User: The target is an OmpR/PhoB-type domain-containing protein from Gemmiger, possibly just one domain of it, and the binder is an 85-residue minibinder.

Target sequence: MFDDTAATMPQTETPRDYTVGDLQLSVARHECRLHGRPVALTPTEFAILRILLEQDGAVISAEELCRRIWNDERCCGAANTISVHMRHLRRKLQDTVASPRYIRTIWGVGYKIESQ

Starting binder: GSSDEDILVEEFLEAFEGDDPDEDGAIELLAGFIMANETDALETILSRMSSESRRRLLRALEKNFAEYSDDPAYQKAFRIIKKRA

This is the structural model for those sequences.
Amino acid sequence: MFDDTAATMPQTETPRDYTVGDLQLSVARHECRLHGRPVALTPTEFAILRILLEQDGAVISAEELCRRIWNDERCCGAANTISVHMRHLRRKLQDTVASPRYIRTIWGVGYKIESQ
Amino acid sequence: GSSDEDILVEEFLEAFEGDDPDEDGAIELLAGFIMANETDALETILSRMSSESRRRLLRALEKNFAEYSDDPAYQKAFRIIKKRA
Repeated sequence: MFDDTAATMPQTETPRDYTVGDLQLSVARHECRLHGRPVALTPTEFAILRILLEQDGAVISAEELCRRIWNDERCCGAANTISVHMRHLRRKLQDTVASPRYIRTIWGVGYKIESQ
Repeated sequence: GSSDEDILVEEFLEAFEGDDPDEDGAIELLAGFIMANETDALETILSRMSSESRRRLLRALEKNFAEYSDDPAYQKAFRIIKKRA
């Protein structure tokens, strides 16, 4: 498979590397960096950040985040659960709700990645 | 369940009044309570805060979340907090 496609085509890295300002996420390596330094994310925090980045700036609800992370149609209180993880993620990214650099909370709707 | 509520209340109080305050993160948690319609949890939080802390919370909401003032859940939470500030 890969040998045939690599022979004559441009080299393609895994398409799941994301960069937003000083924030970098590699899905293939399961790595997050901020200002070039590694940031230790929990599996849930990593999943939240990855899903937000995959939306390419579109808003995604806490309920949908919960469903995609835990695949649980009975995510009662999803907004509470996600908000706890979101708080910890923001602190690790040195981000804020009031003046977001990377993650914007849309009160009553969900979350998105800030456009750079 | 009720054990989940206790965890959320403690998370909020740690964020807002803890040794390493995170007012911004506490407001994120508050948004979660509001959208989950957790009025009992909000009342519990307020009962455990000082008057100064309750007024600080109200000011933070007015400053940071005023643009959501048309949301009924936000209005309900705002009124509860304002009554006790």

What is the site like?

Reply: It spans a helical stretch of the target from Ala79 to Arg91, a loop from Asp95 to Pro100, and the strands and turn from Arg104 to Tyr111. All structures and outcomes here are computed predictions, not measurements. Each variant is compared with the template, meaning the best design so far, initially the starting binder.

User: What does Tyr74Asp do in the binder's fifth helix?

Reply: It is predicted to be harmful. Tyr74 rests against target Trp107, whereas aspartate finds no lasting partner. Binder Tyr68 also leaves Trp107, and new packing by binder Ile27 on that ring and Phe33 on target Asn80 does not compensate. A short, charged group probably suits this aromatic neighbourhood poorly.

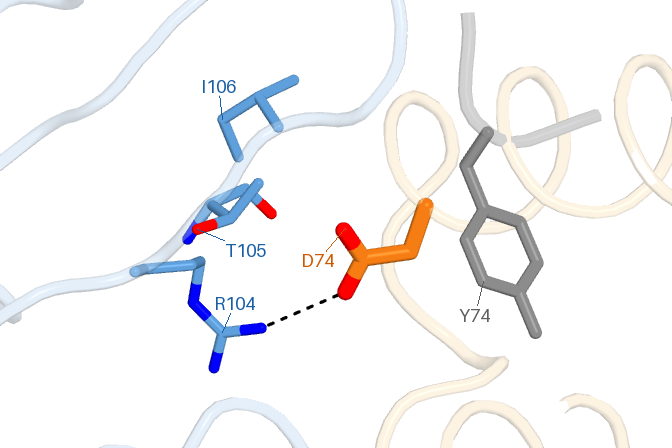
Tyr74Asp near target Arg104, Thr105 and Ile106, with the old binder overlaid on the new pose, the old side chain gray, the new one orange and target residues blue. These views use one predicted model apiece and draw its polar contacts as dashes; only those that persist from model to model count as bonds in the text.

User: And Gly25Ala, in the second helix?

Reply: The predicted effect is strongly negative. Gly25 only grazes target Arg87, and with alanine the binder has no reliable placement. There may be no room here for even a methyl group.

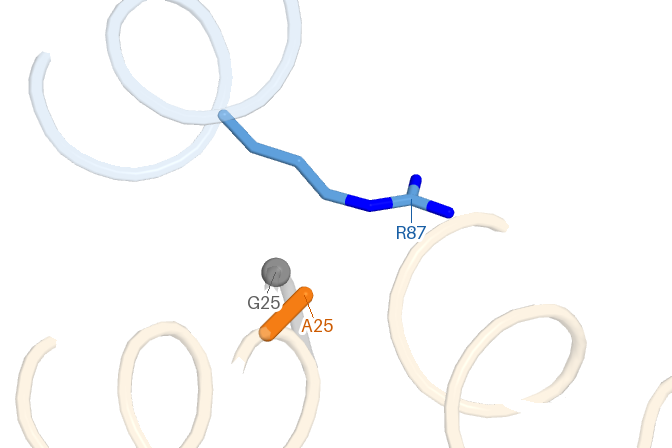
Gly25Ala beside target Arg87.

User: How does Glu28Lys fare in the same helix?

Reply: It is predicted to be very damaging. Glu28 forms a salt bridge with target Arg90, hydrogen bonds to Thr105 and lies against Met86 and Val97. The lysine variant has no dependable binding arrangement, plausibly because attraction to Arg90 becomes repulsion.

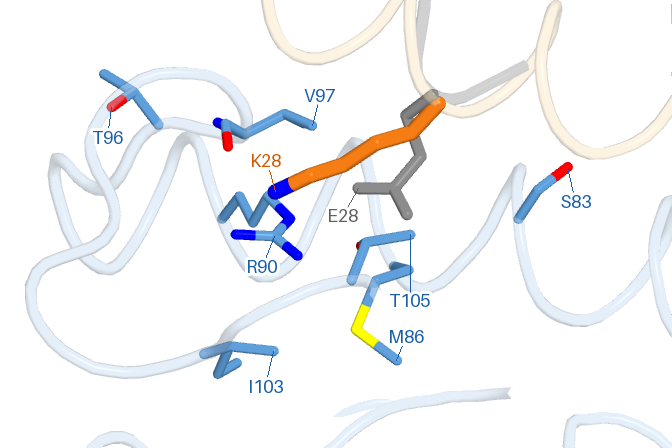
Glu28Lys overlaid on the earlier pose, among target residues including Met86, Arg90, Val97 and Thr105.

User: What about Tyr74Phe?

Reply: This change is predicted to be tolerated, with no real gain, so the template keeps tyrosine. Position 74 and binder Ile34 both lose contact with target Trp107, while binder Glu28 gains it. Since phenylalanine and aspartate both lose the contact but fare differently, aspartate's charge or lack of bulk may matter more than the contact itself.

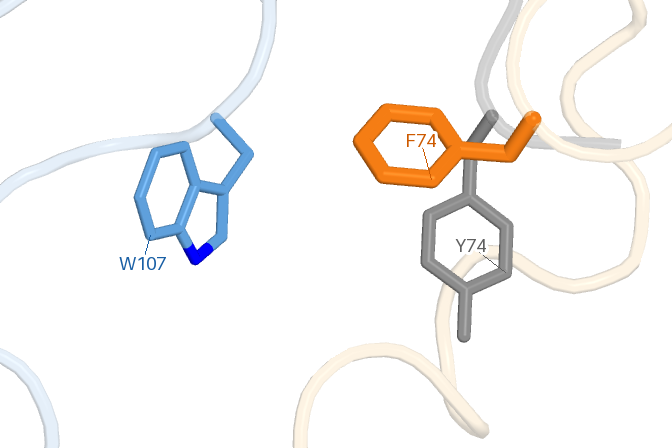
Tyr74Phe with target Trp107.

User: What happens with Asp22Leu, in the loop before the second helix?

Reply: The variant is predicted to bind far more weakly. Asp22 makes salt bridges to target Arg87 and Arg91 and also packs against the latter. With leucine, no convincing complex emerges. A hydrocarbon side chain cannot balance those positive charges, which is the likely cause.

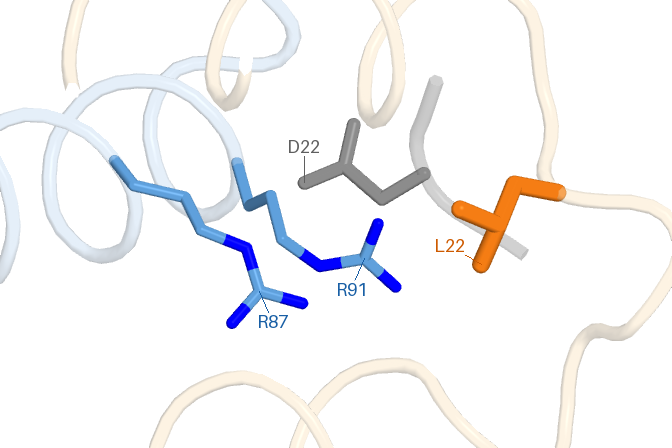
Asp22Leu overlaid on the earlier pose, with target Arg87 and Arg91.

User: And Asp24Asn, early in the second helix?

Reply: It is predicted to be very harmful. Asp24 sits against target Thr96 and Val97 and hydrogen bonds to the backbone of Val97 and Ala98. Asparagine is nearly the same size, yet the binder's position becomes uncertain. This loop may need a charged carboxylate, whose oxygens can both accept hydrogen bonds from backbone NH groups.

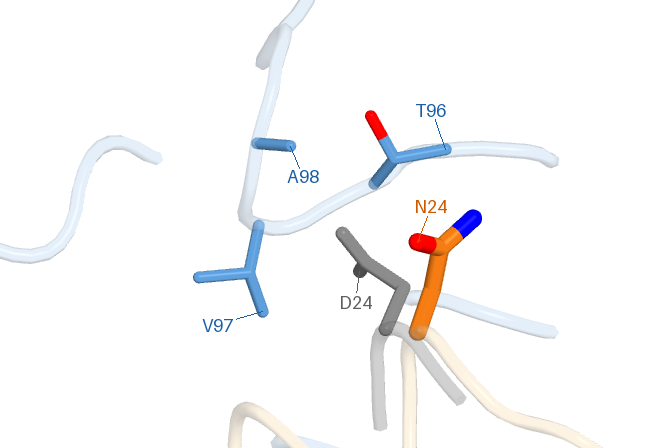
Asp24Asn with target Thr96, Val97 and Ala98.

User: What does Glu14Thr do in the first helix?

Reply: Its predicted effect is negative. Glu14 pairs with the charge of target Arg87, while threonine makes no persistent contact. Being shorter and neutral, it cannot replace that salt bridge.

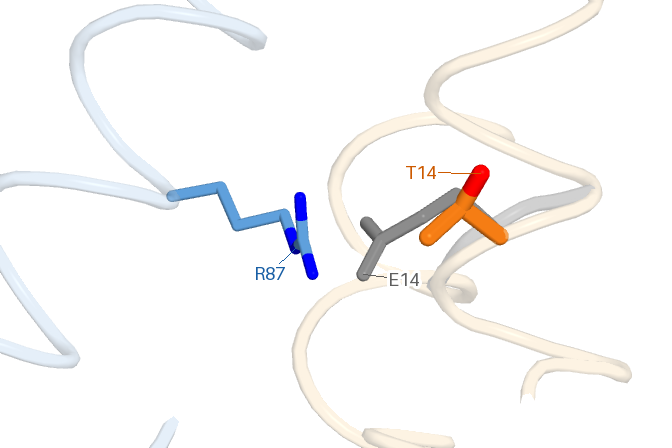
Glu14Thr with target Arg87.

User: How about Leu61Ser, in the fourth helix?

Reply: This variant is predicted to bind more weakly. Leu61 leans on target Trp107, and serine has no stable hold on the target. A small polar residue probably gives the ring less cover and may also loosen the binder's own packing.

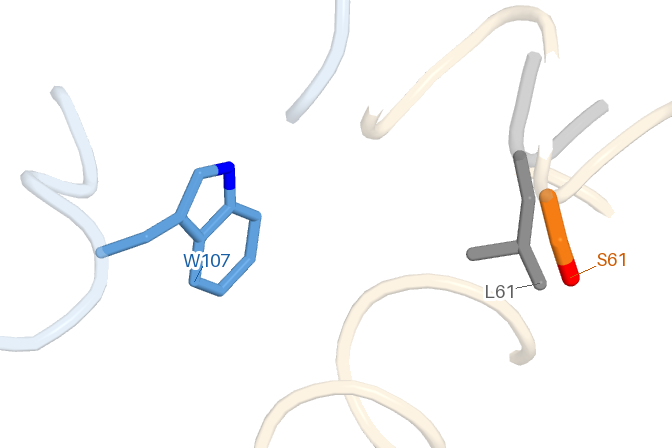
Leu61Ser with target Trp107.

User: What comes of Gly32Tyr, in the second helix?

Reply: It is predicted to be severely damaging. Gly32 brushes target Ala79, Asn80 and Ser83, and the tyrosine variant cannot be placed with confidence. A large ring likely prevents the binder and target helices from lying close together.

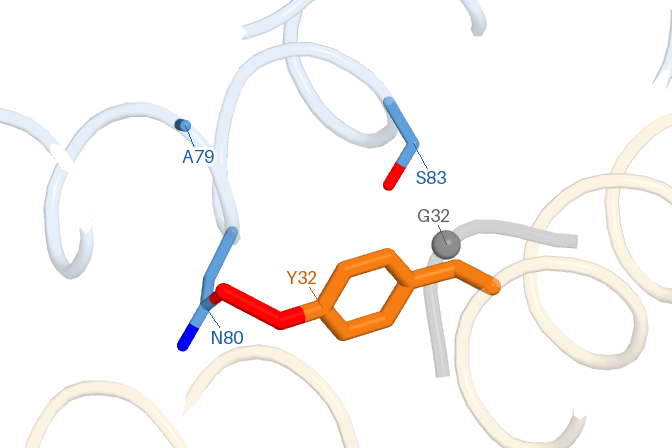
Gly32Tyr with target Ala79, Asn80 and Ser83.

User: And Glu67Asp, in the fourth helix?

Reply: That is predicted to be harmful. The side chain shortens and keeps its charge, but neither version consistently touches the target, so the contacts do not explain the result.

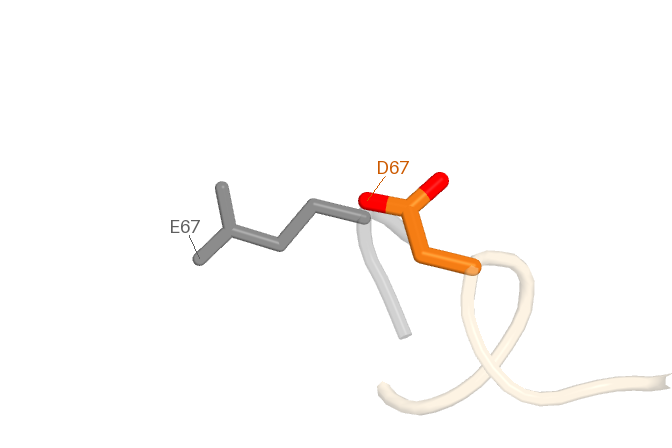
Glu67Asp, with no target residue near enough to draw.

User: What does Glu11Arg do in the first helix?

Reply: The predicted effect is sharply negative. Glu11 lies against target Val84, forms a salt bridge with Arg87 and hydrogen bonds to His88. Arginine leaves the binding arrangement unresolved, presumably because it brings a bulky positive group toward Arg87. The starting binder remains the template.

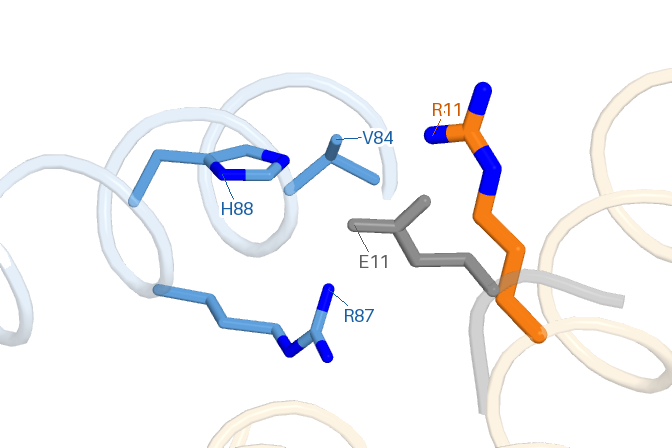
Glu11Arg with target Val84, Arg87 and His88.

User: How does Ile34Met fare in the second helix?

Reply: It is predicted to be helpful, and the variant becomes the template. Both residues pack against target Trp107, so the contacts show no clear cause. Flexible, unbranched methionine may fit the flat ring more closely.

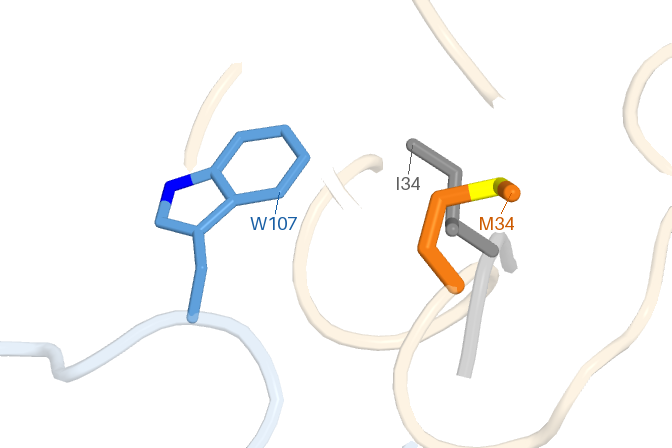
Ile34Met with target Trp107.

User: What about Phe33Leu, next door?

Reply: The variant is predicted to bind more tightly, so Leu33 joins Met34 in the template. Phe33 presses against target Asn80, whereas leucine only skims it. A smaller side chain may sit more comfortably beside this polar residue, though the contacts alone do not establish that.

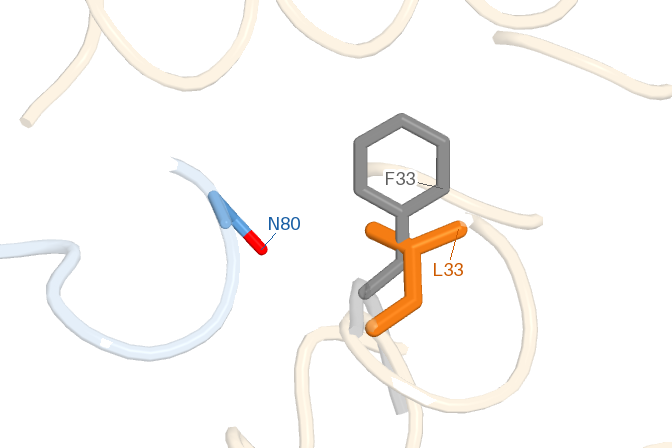
Phe33Leu with target Asn80.

User: What does Glu67Arg do on this template?

Reply: It is predicted to be advantageous and is carried forward. In this template, unlike the starting binder, Glu67 forms a salt bridge with target Arg104. Arginine instead hydrogen bonds to the backbone of target Ala98 and rests on Pro100, although its charge lies near the similarly positive Arg104.

Binder Tyr68 also moves its hydrogen bond from the backbone of target Thr105 to that of Val97 and packs there, while binder Leu61 leaves Trp107. The added grip on the target loop seems to outweigh these losses and the unfavorable charge.

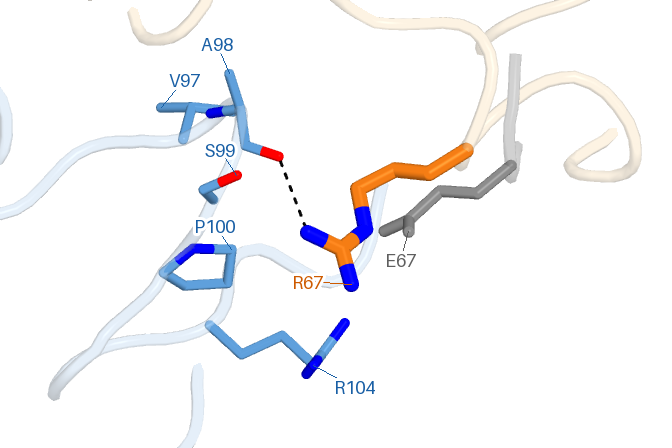
Glu67Arg with target Val97, Ala98, Ser99, Pro100 and Arg104.

User: And Ile27Leu, in the second helix?

Reply: It is predicted to be damaging, so isoleucine stays. Ile27 nestles against target Trp107, which leucine hardly reaches. Binder Ala73 also loses that ring, and binder Tyr68 switches from target Val97 back to the Thr105 backbone. Contacts gained by binder Leu61 with Trp107 and Asn64 with Ala98 do not make up the difference. As the two side chains are isomers, the position of the branch probably matters.

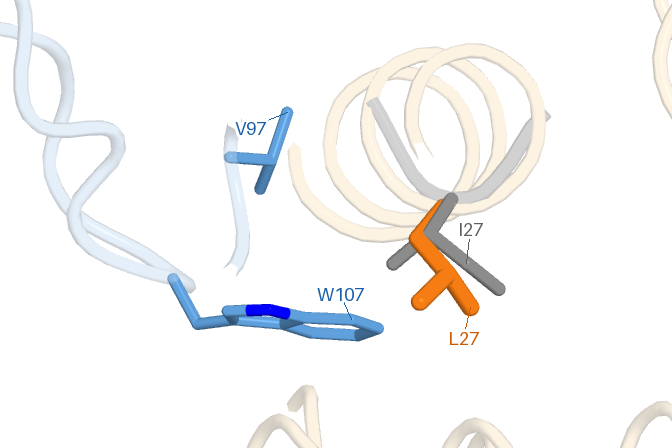
Ile27Leu with target Val97 and Trp107.

User: What happens with Leu30Val, in the same helix?

Reply: It is predicted to be harmless but no better, and the template keeps leucine. Either residue lies against target Trp107. Binder Glu28 stops packing on target Arg87, at no apparent cost.

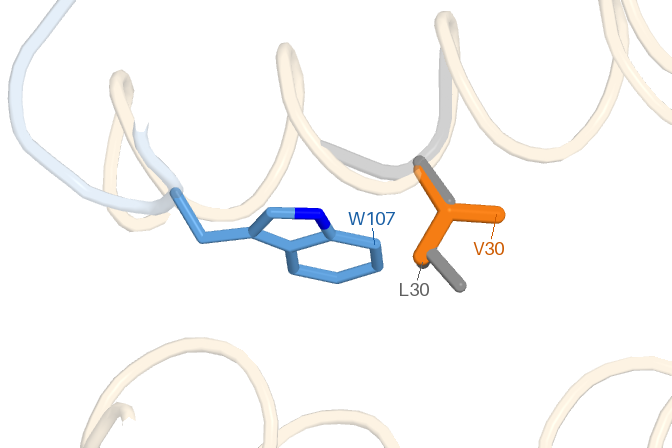
Leu30Val with target Trp107.

User: Which design comes out best overall?

Reply: The one carrying Phe33Leu + Ile34Met + Glu67Arg. It is predicted to bind much more tightly than the starting binder, and its interface is modelled with confidence.

Final binder: GSSDEDILVEEFLEAFEGDDPDEDGAIELLAGLMMANETDALETILSRMSSESRRRLLRALEKNFARYSDDPAYQKAFRIIKKRA

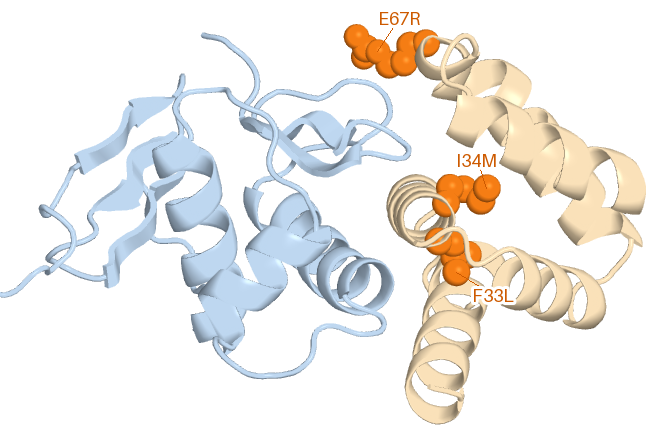
The whole final complex, with the target pale blue, the binder pale orange and the side chains of Phe33Leu + Ile34Met + Glu67Arg as orange spheres.

User: So what does this target want from a binder?

Reply: The predictions favor acidic side chains at binder positions 11, 14, 22 and 28, facing target Arg87, Arg90 and Arg91, plus aspartate at 24 against the backbone of target Val97 and Ala98. They favor glycine at binder positions 25 and 32, where the helices appear to meet closely, and leucine over phenylalanine at 33.

Around target Trp107, they favor a hydrophobic surface that includes binder Ile27 and Met34, with leucine or valine at 30 and tyrosine or phenylalanine at 74. At binder position 67 they prefer arginine, which reaches the target loop, to an acidic residue.

The changes to avoid, according to these predictions, are neutralizing or reversing the acids at 11, 14, 22, 24 and 28, enlarging either glycine, swapping isoleucine for leucine at 27, and putting small polar or charged residues at 61 or 74.